What makes a nanobody better against an HPF/RaiA family protein, swap by swap

The target is an HPF/RaiA family ribosome-associated protein from Rhizobacter sp., and the sequence used here may be only one domain of it. Proteins of this family are known for binding the small ribosomal subunit and helping to keep idle ribosomes in storage.

The target's sequence: MQIDIRPSNLALQPEHAERIMRRASFALSRLSSRIRRVEVRLADVNGPRGGIDKRCRVLLHLDRGDPMLVEEKGSDLLALIDRVMDRVGRAVHKRLGLVTQARHASRSDRLLAVA

The binder is a nanobody of 126 residues, numbered sequentially along the chain rather than by an antibody scheme. The starting sequence: QVQLVESGGGLVQAGDSLRLSCAASGRTAKNYMDGWFRQALGKEREFVAVIFSRSGKTYYTDSVKGRFTISRDNAKNTVYLQMNSLKPEDTAVYYCARKQLTVDDSGSHYRITDYWGQGTQVTVSS

Predicted complex (target, then binder):
């Protein structure tokens, strides 16, 4: 599985990329054989002031079927990354019809999410 | 290209210790996450431990906390899993994995690439 990360109108800091790396591992690693590629697009959409000024779009290219798109907006880029990756994980599990270890692995996977 | 080679697996008795090693070769990025996963017979692969190259932060699954320690020797490009107080339920194939973060020539586009080892068997008899 390969993940491409493309910022627009913002400078991506190493901590943001590490957060994406960790959260994507939690959400997607068990499904990596079903995912060809992931695109993550991060943008600052409202200039210097505006409250909700960050957008994250995640496009998943699966081995079969139409790609999946998940989008979230927010003001805090790390919290935004967390929310979008959680939603991506749930959407992929639902799409693939998996009986999920997520119900029983959530404590350990929440520890992956804490940093 | 990165190749990962695990070693140090084997047959031990409950209460024993083992140290797994994962030697990485090939181009190493500045930012990466090394980890150990395991798969017991008839079960799904599960997360065991990870370590981040830049921050040094570590994370463990609950069932191994206090018994297992992940560490890294940067000079040898090698990650270790020290497994103490082993239990029969720790019996599994242990896989080393790396996610490497690279940036393109423009400095603005990032890529995360996964690498996996072939696995090493750990068997803990009662």

The structures here are models, and every outcome is a computed change in binding, not a measured one.

The site lies at the target's N-terminal end. It combines the first strand (Q2 to P7), the loop residues L12 and Q13, and the helix that follows, from P14 to S32. The surface is mixed: I3, I5, L12, A17 and M21 are apolar, D4, E15 and E18 are acidic, and R6, R22 and R30 are basic. In the starting model, the binder's CDR3 runs beside the strand, with Y110 and I112 making backbone-to-backbone hydrogen bonds to the target's I5 and I3. Binder R111 forms a salt bridge with target D4, while M33, F52, K99 and L101 face the helix. Each design below is compared with the parent, meaning the best design so far.

The first design carries M33->V/D114->K, and it is predicted to be strongly damaging. In the parent, M33 in CDR1 sits against target M21, and D114 in late CDR3 only grazes M1. With both swaps in place the model finds no placement it can trust, so there are no new contacts to read. Valine is shorter than methionine and lysine reverses a charge, and either could be the problem. The parent stays.

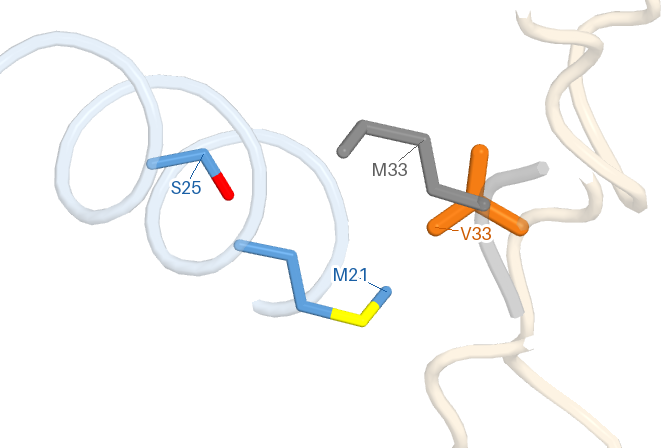
M33->V near target residues M21 and S25, with the old side chain in gray, the new one in orange and the target in blue. Each close-up shows one of several predicted models, with close polar atoms joined by dashes; only those that persist from model to model count as bonds in the text.

Next comes Y110->D, a single swap in the middle of CDR3. It is far inferior to the parent by the score. Y110 packs on target I5 and L12 as well as pairing with I5 through its backbone, and with aspartate there the model offers no dependable pose. A likely reason is that a small, negatively charged side chain is a poor replacement for an aromatic ring beside isoleucine and leucine. The parent is unchanged.

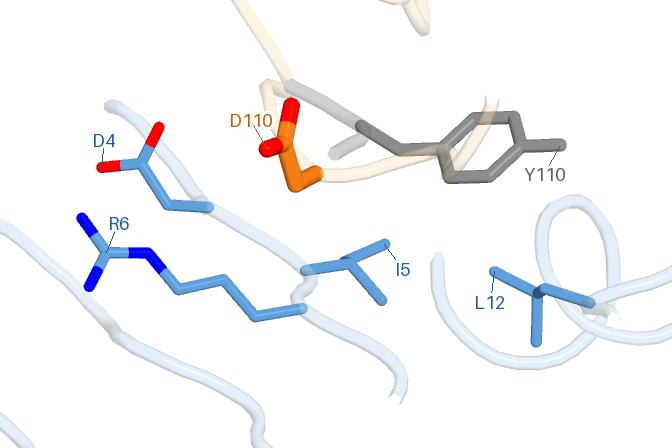
Y110->D laid onto the earlier design's pose, with target residues D4, I5, R6 and L12.

R111->K/I112->L changes two neighbors in CDR3, and the pair is predicted to be damaging. K111 still rests on target Q2 but no longer forms the salt bridge with D4. L112 keeps everything I112 had: the backbone pairing with I3 and the packing on I3, I5 and M21. Elsewhere, binder F47 picks up contacts with S108, and the backbone of S55 hydrogen-bonds to E18. The lost salt bridge may explain the drop, but this pair cannot show which swap is responsible. The parent remains as it was.

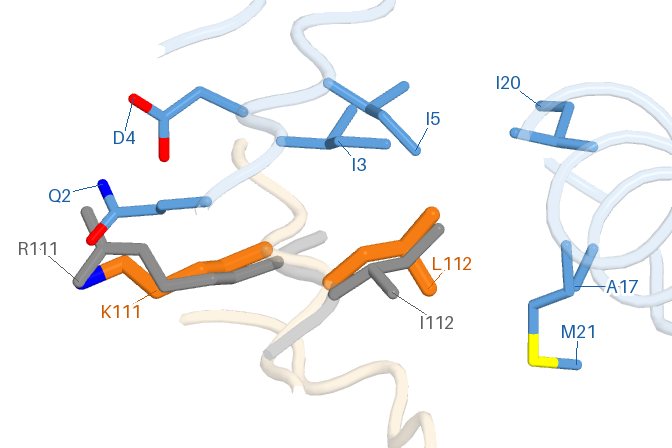
R111->K and I112->L with target residues Q2, I3, D4, I5, A17, I20 and M21.

With I112->P/D114->E, position 112 changes again, this time alongside a swap from one acid to another. The design is far inferior by the score, and its predicted pose is too uncertain to interpret. Proline has no backbone N-H to donate, so it is a doubtful choice in a stretch that pairs with the target through its backbone. That makes it the likelier culprit, though the two swaps are not separated. The parent holds.

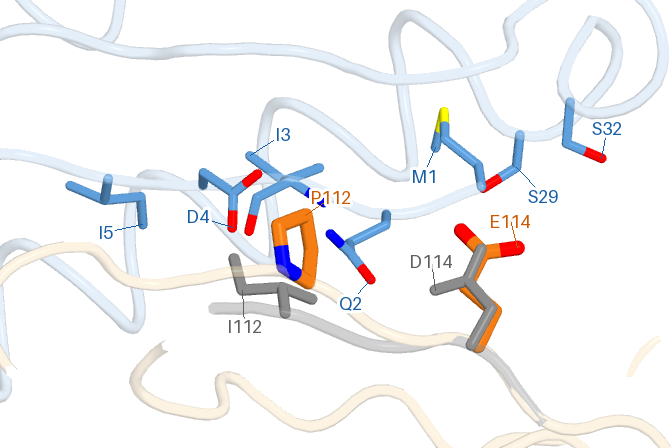
I112->P and D114->E laid onto the earlier design's pose, with target residues M1, Q2, I3, D4, I5, S29 and S32.

R54->N, in CDR2, is predicted to be tolerated, with the score about level. R54 packs on target E18 and forms a salt bridge with it, whereas N54 is uncharged and hardly reaches E18. This salt bridge therefore seems to contribute little to the prediction. A level result is not an improvement, so the parent keeps R54.

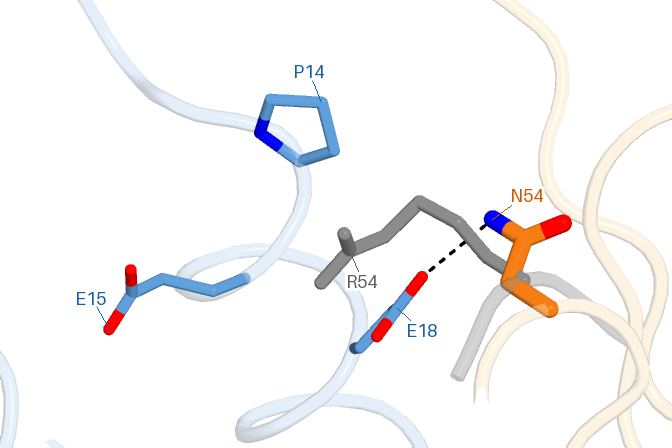
R54->N with target residues P14, E15 and E18.

I112->L now appears alone, and it is inferior by the score. Leucine was also part of the earlier pair with K111, so it is costly without any help from lysine. Yet the listed contacts are the same before and after: backbone pairing with I3, and packing on I3, I5 and M21. The two side chains are equal in size but branch at different points, so a poorer fit is possible, although the contacts do not show one. The parent keeps I112.

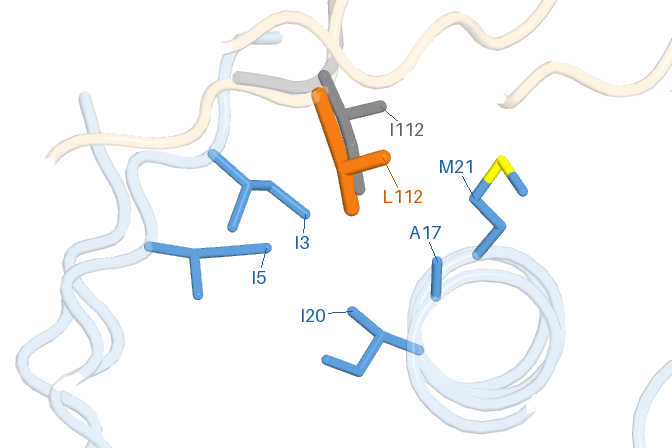
I112->L with target residues I3, I5, A17, I20 and M21.

N31->R/H109->N joins a CDR1 swap to a CDR3 swap, and it is predicted to be advantageous. N31 only skims target E18, while R31 packs on P14 and forms a salt bridge with E18. At the other position, N109 stays against R6, as H109 did. The new attraction between opposite charges at R31 is a plausible source of the gain, but the pair does not prove it. Both swaps are carried forward, and this design becomes the parent.

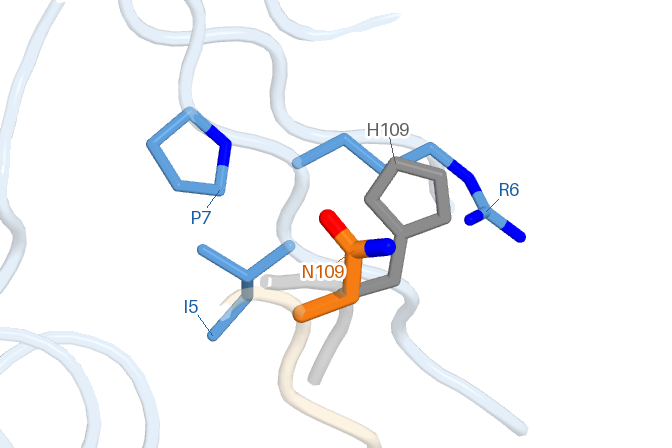
H109->N with target residues I5, R6 and P7.

F52->T/Y110->L is predicted to be strongly damaging to this new parent. F52 in CDR2 packs on target R22, and T52 has no steady contact. L110 keeps the backbone pairing with I5 and the packing on I5 and L12. It loses Y110's contacts with P14 and A17, along with the side chain's hydrogen bond to the backbone of L12. Elsewhere, M33 gains R22 and L101 loses E18. Both swaps replace an aromatic ring with something smaller, which probably leaves the surface less well covered. How the cost divides between them is unknown, and the parent stands.

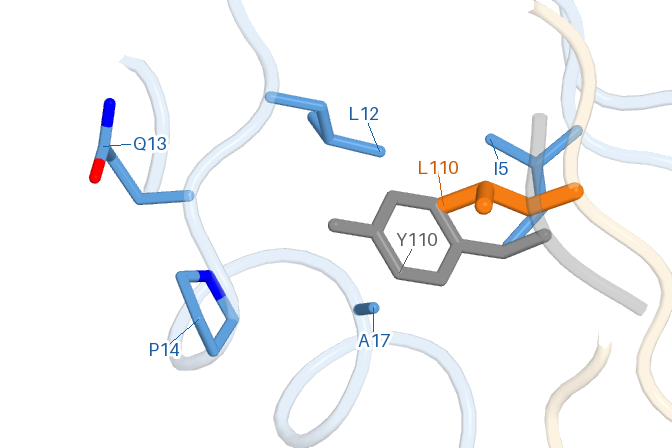
Y110->L with target residues I5, L12, Q13, P14 and A17.

Y59->R, at the end of CDR2, is predicted to be tolerated, with no clear difference in score. Tyrosine and arginine both pack on target A115. Both are large side chains, which may be all this spot asks for. The parent retains Y59.

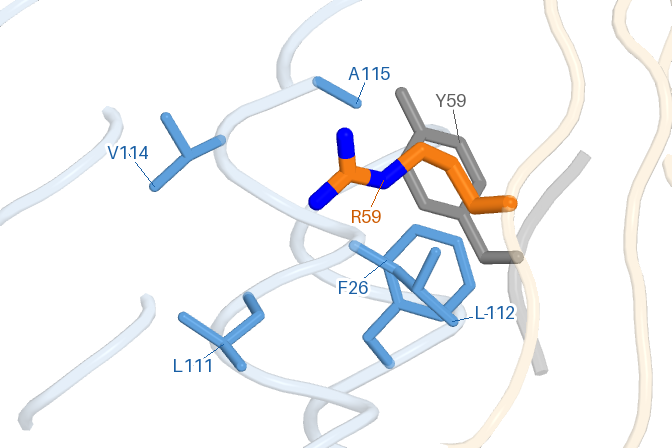
Y59->R with target residues F26, L111, L112, V114 and A115.

N109->A/Y110->I is inferior by the score. A109 still touches target R6. I110 keeps its backbone pairing with I5 and its packing on I5 and L12, but P14, A17 and the hydrogen bond to the backbone of L12 are gone, just as they are with leucine. F52 gains M21, while L101 loses E18. The smaller reach of an aliphatic side chain at 110 is a reasonable explanation, though the alanine may also contribute. The parent does not change.

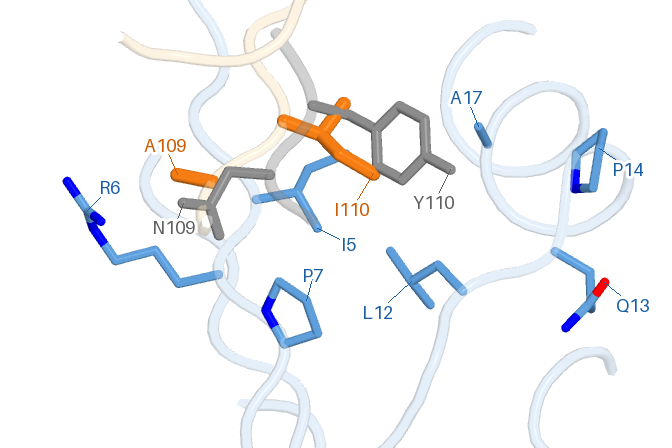
N109->A and Y110->I with target residues I5, R6, P7, L12, Q13, P14 and A17.

I112->Y tests a large aromatic residue at 112, and it is predicted to be damaging. Y112 keeps the backbone pairing with I3 and packs on I5, A17, E18 and M21, and its side chain hydrogen-bonds to the backbone of E18. It gives up the packing on I3 and I20. Around it, R31 loses its salt bridge with E18, F37 loses S29, and F52 exchanges R22 for A115, while F47 gains L111. Tyrosine is probably too bulky here, making contacts of its own at its neighbors' expense. I112 stays in the parent.

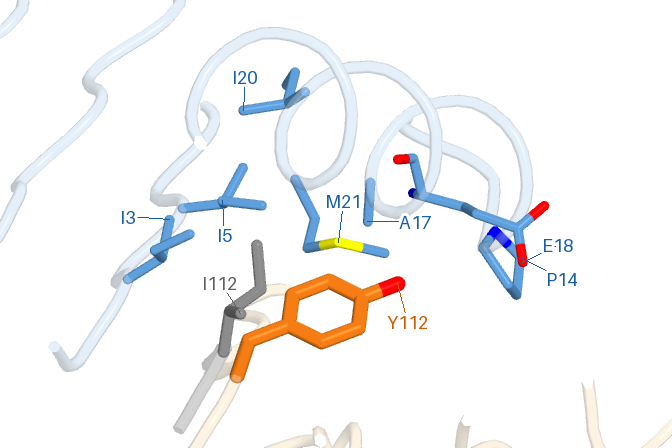
I112->Y with target residues I3, I5, P14, A17, E18, I20 and M21.

Y59->K/Y110->E is far inferior to the parent by the score, and the model gives no reliable pose. Arginine at 59 is tolerated, so a basic residue there is not an obvious problem, although lysine is not tested alone. Glutamate at 110 is the stronger suspect, since it sets a negative charge among I5, L12, P14 and A17, much as aspartate does. The parent is kept.

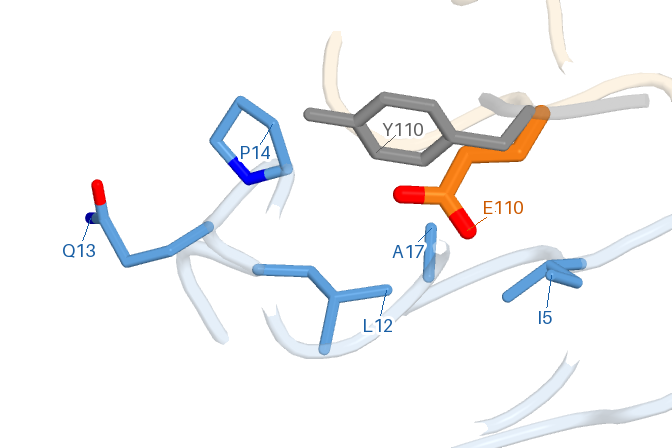
Y110->E laid onto the earlier design's pose, with target residues I5, L12, Q13, P14 and A17.

N109->Q is predicted to be tolerated, scoring about the same as the parent. Q109 packs on target R6 as N109 does. Nearby, Y110 loses its side-chain hydrogen bond to the backbone of L12, so that bond by itself does not appear decisive. Both residues are polar and uncharged, which may be why they are interchangeable beside R6. N109 remains in the parent.

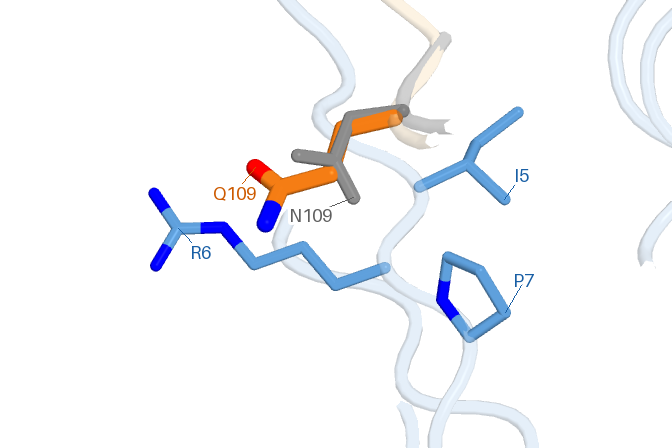
N109->Q with target residues I5, R6 and P7.

M33->Y/T113->L is predicted to be strongly damaging, even though several contacts look favorable. Y33 still packs on target M21 and replaces its packing on S25 with a hydrogen bond, and L113 packs on Q2 where T113 only brushes M1. The losses are F37's contact with S29 and I112's packing on I5. These changes seem too small to account for so large a drop, and the swaps are not separated. The parent stays in place.

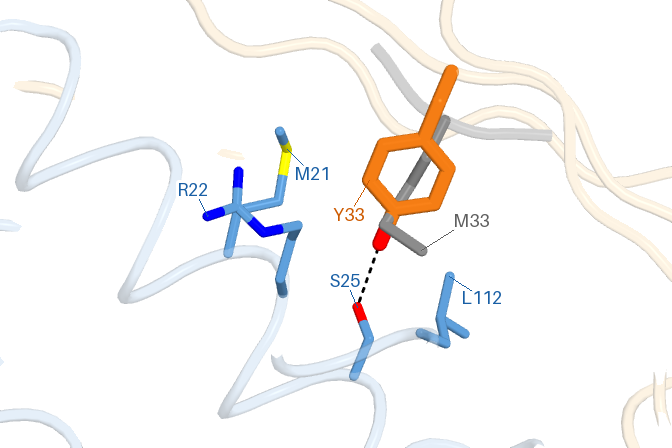
M33->Y with target residues M21, R22, S25 and L112.

I112->V/T113->V is far inferior by the score, again without a pose worth reading. I112 packs on target I3, I5, I20 and M21, and valine is one carbon smaller, so it may fill that apolar patch less well. Valine at 113 also removes a hydroxyl, and its share of the damage cannot be told apart. The parent is retained.

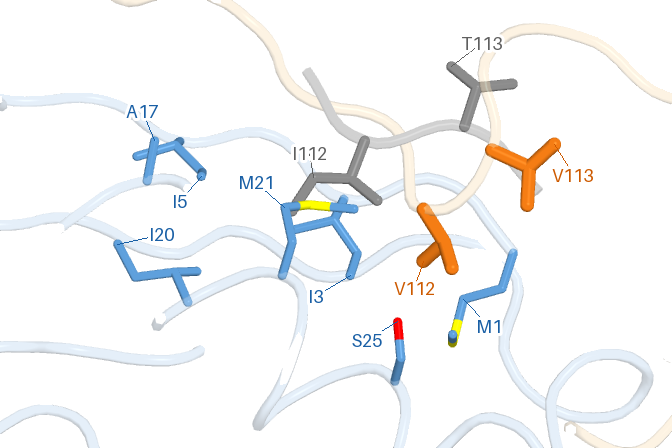
I112->V and T113->V with target residues M1, I3, I5, A17, I20, M21 and S25.

K99->M is a single CDR3 swap, and it is predicted to be advantageous. K99 packs on target M21 and S25 and hydrogen-bonds to S29. M99 gives up that bond but packs on M21, A24 and S25. The side chain of D114 also gains hydrogen bonds to the backbone of M1 and to S32, and W116 now packs on S29. An uncharged, flexible side chain probably suits M21 and A24 better than a charged one. M99 is carried forward in the new parent.

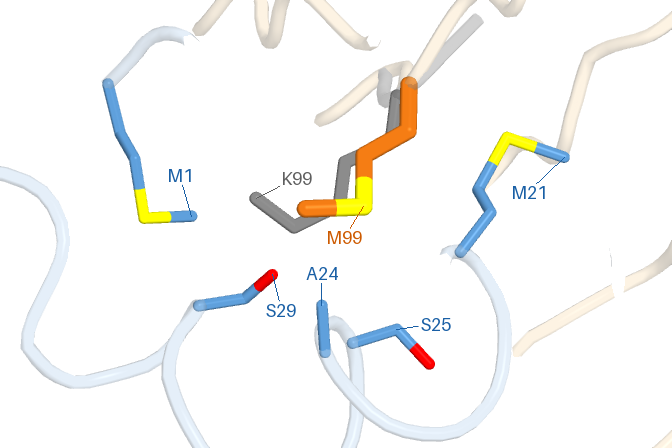
K99->M with target residues M1, M21, A24, S25 and S29.

R31->Y/D114->Y is inferior to this parent by the score. Y31 still packs on target P14 but loses E18 and the salt bridges with E15 and E18. Y114 keeps its backbone pairing with M1 and gains packing on I3 and S25 plus hydrogen bonds to S25, in place of D114's side-chain bonds to M1 and S32. F52 gains M21, but M33 and M99 no longer pack on S25, and L101 loses E18. The missing positive charge opposite two acids is a plausible reason, though the pair leaves it open. The parent is not replaced.

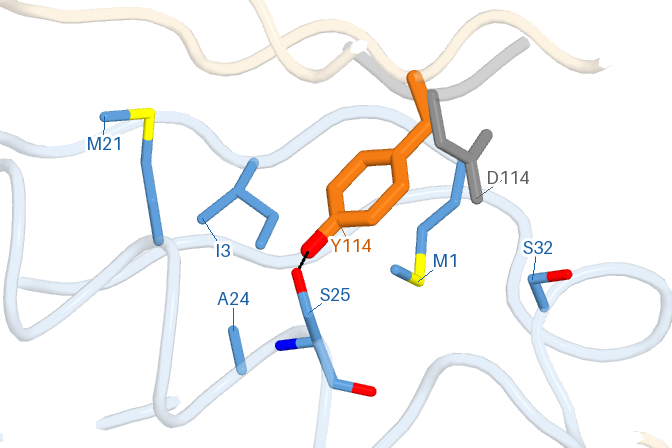
D114->Y with target residues M1, I3, M21, A24, S25 and S32.

The best design overall is therefore the starting nanobody with N31->R, H109->N and K99->M. It is predicted to be far superior to the start, with a confidently modelled interface, but whether it really binds is unknown.

The best design's sequence: QVQLVESGGGLVQAGDSLRLSCAASGRTAKRYMDGWFRQALGKEREFVAVIFSRSGKTYYTDSVKGRFTISRDNAKNTVYLQMNSLKPEDTAVYYCARMQLTVDDSGSNYRITDYWGQGTQVTVSS

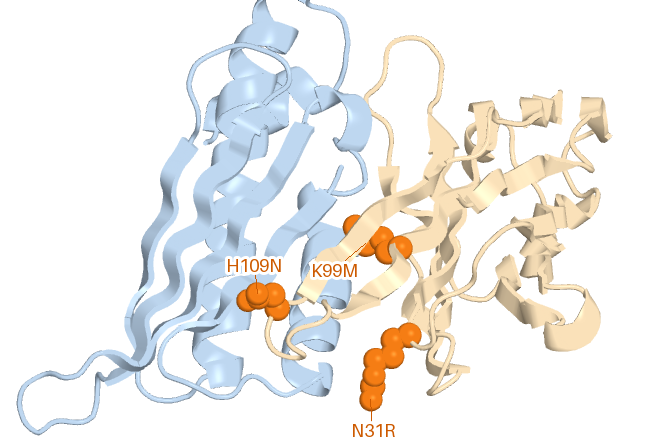
The whole complex of the final design, with the target in pale blue, the binder in pale orange and the side chains that differ from the start as orange spheres.

What does this target want from a binder? The predictions favor a CDR3 that pairs with the first strand through its backbone and presents the right side chains around that pairing. Position 112 is the most demanding: it favors isoleucine over the target's I3, I5, I20 and M21. Leucine and tyrosine are each inferior there on their own, and valine and proline appear only in pairs that fare far worse. Keeping the backbone pairing is not enough, since leucine and tyrosine both keep it.

Position 110 favors tyrosine, which reaches I5, L12, P14 and A17. Aspartate alone is strongly damaging, and glutamate, leucine and isoleucine all sit in losing pairs, so acids are best avoided and aliphatic residues look like weak substitutes. At 99, facing M21, A24 and S25, methionine is favored over lysine.

The helix's acidic residues, E15 and E18, seem to welcome a positive charge at 31, though arginine arrives there together with another swap. Charge pairing is not a general recipe, because R54 can lose its salt bridge with E18 at no clear cost. R111 opposite D4 is worth keeping as a precaution, since lysine is tried only beside the costly L112. M33, F52 and D114 also deserve caution: every design that changes them does worse, but always with a second swap present.

There is more freedom at 109, where asparagine and glutamine score alike beside R6, and at 59, where arginine does as well as tyrosine. For a next round, the predictions favor leaving Y110 and I112 alone and exploring those more permissive positions, one swap at a time.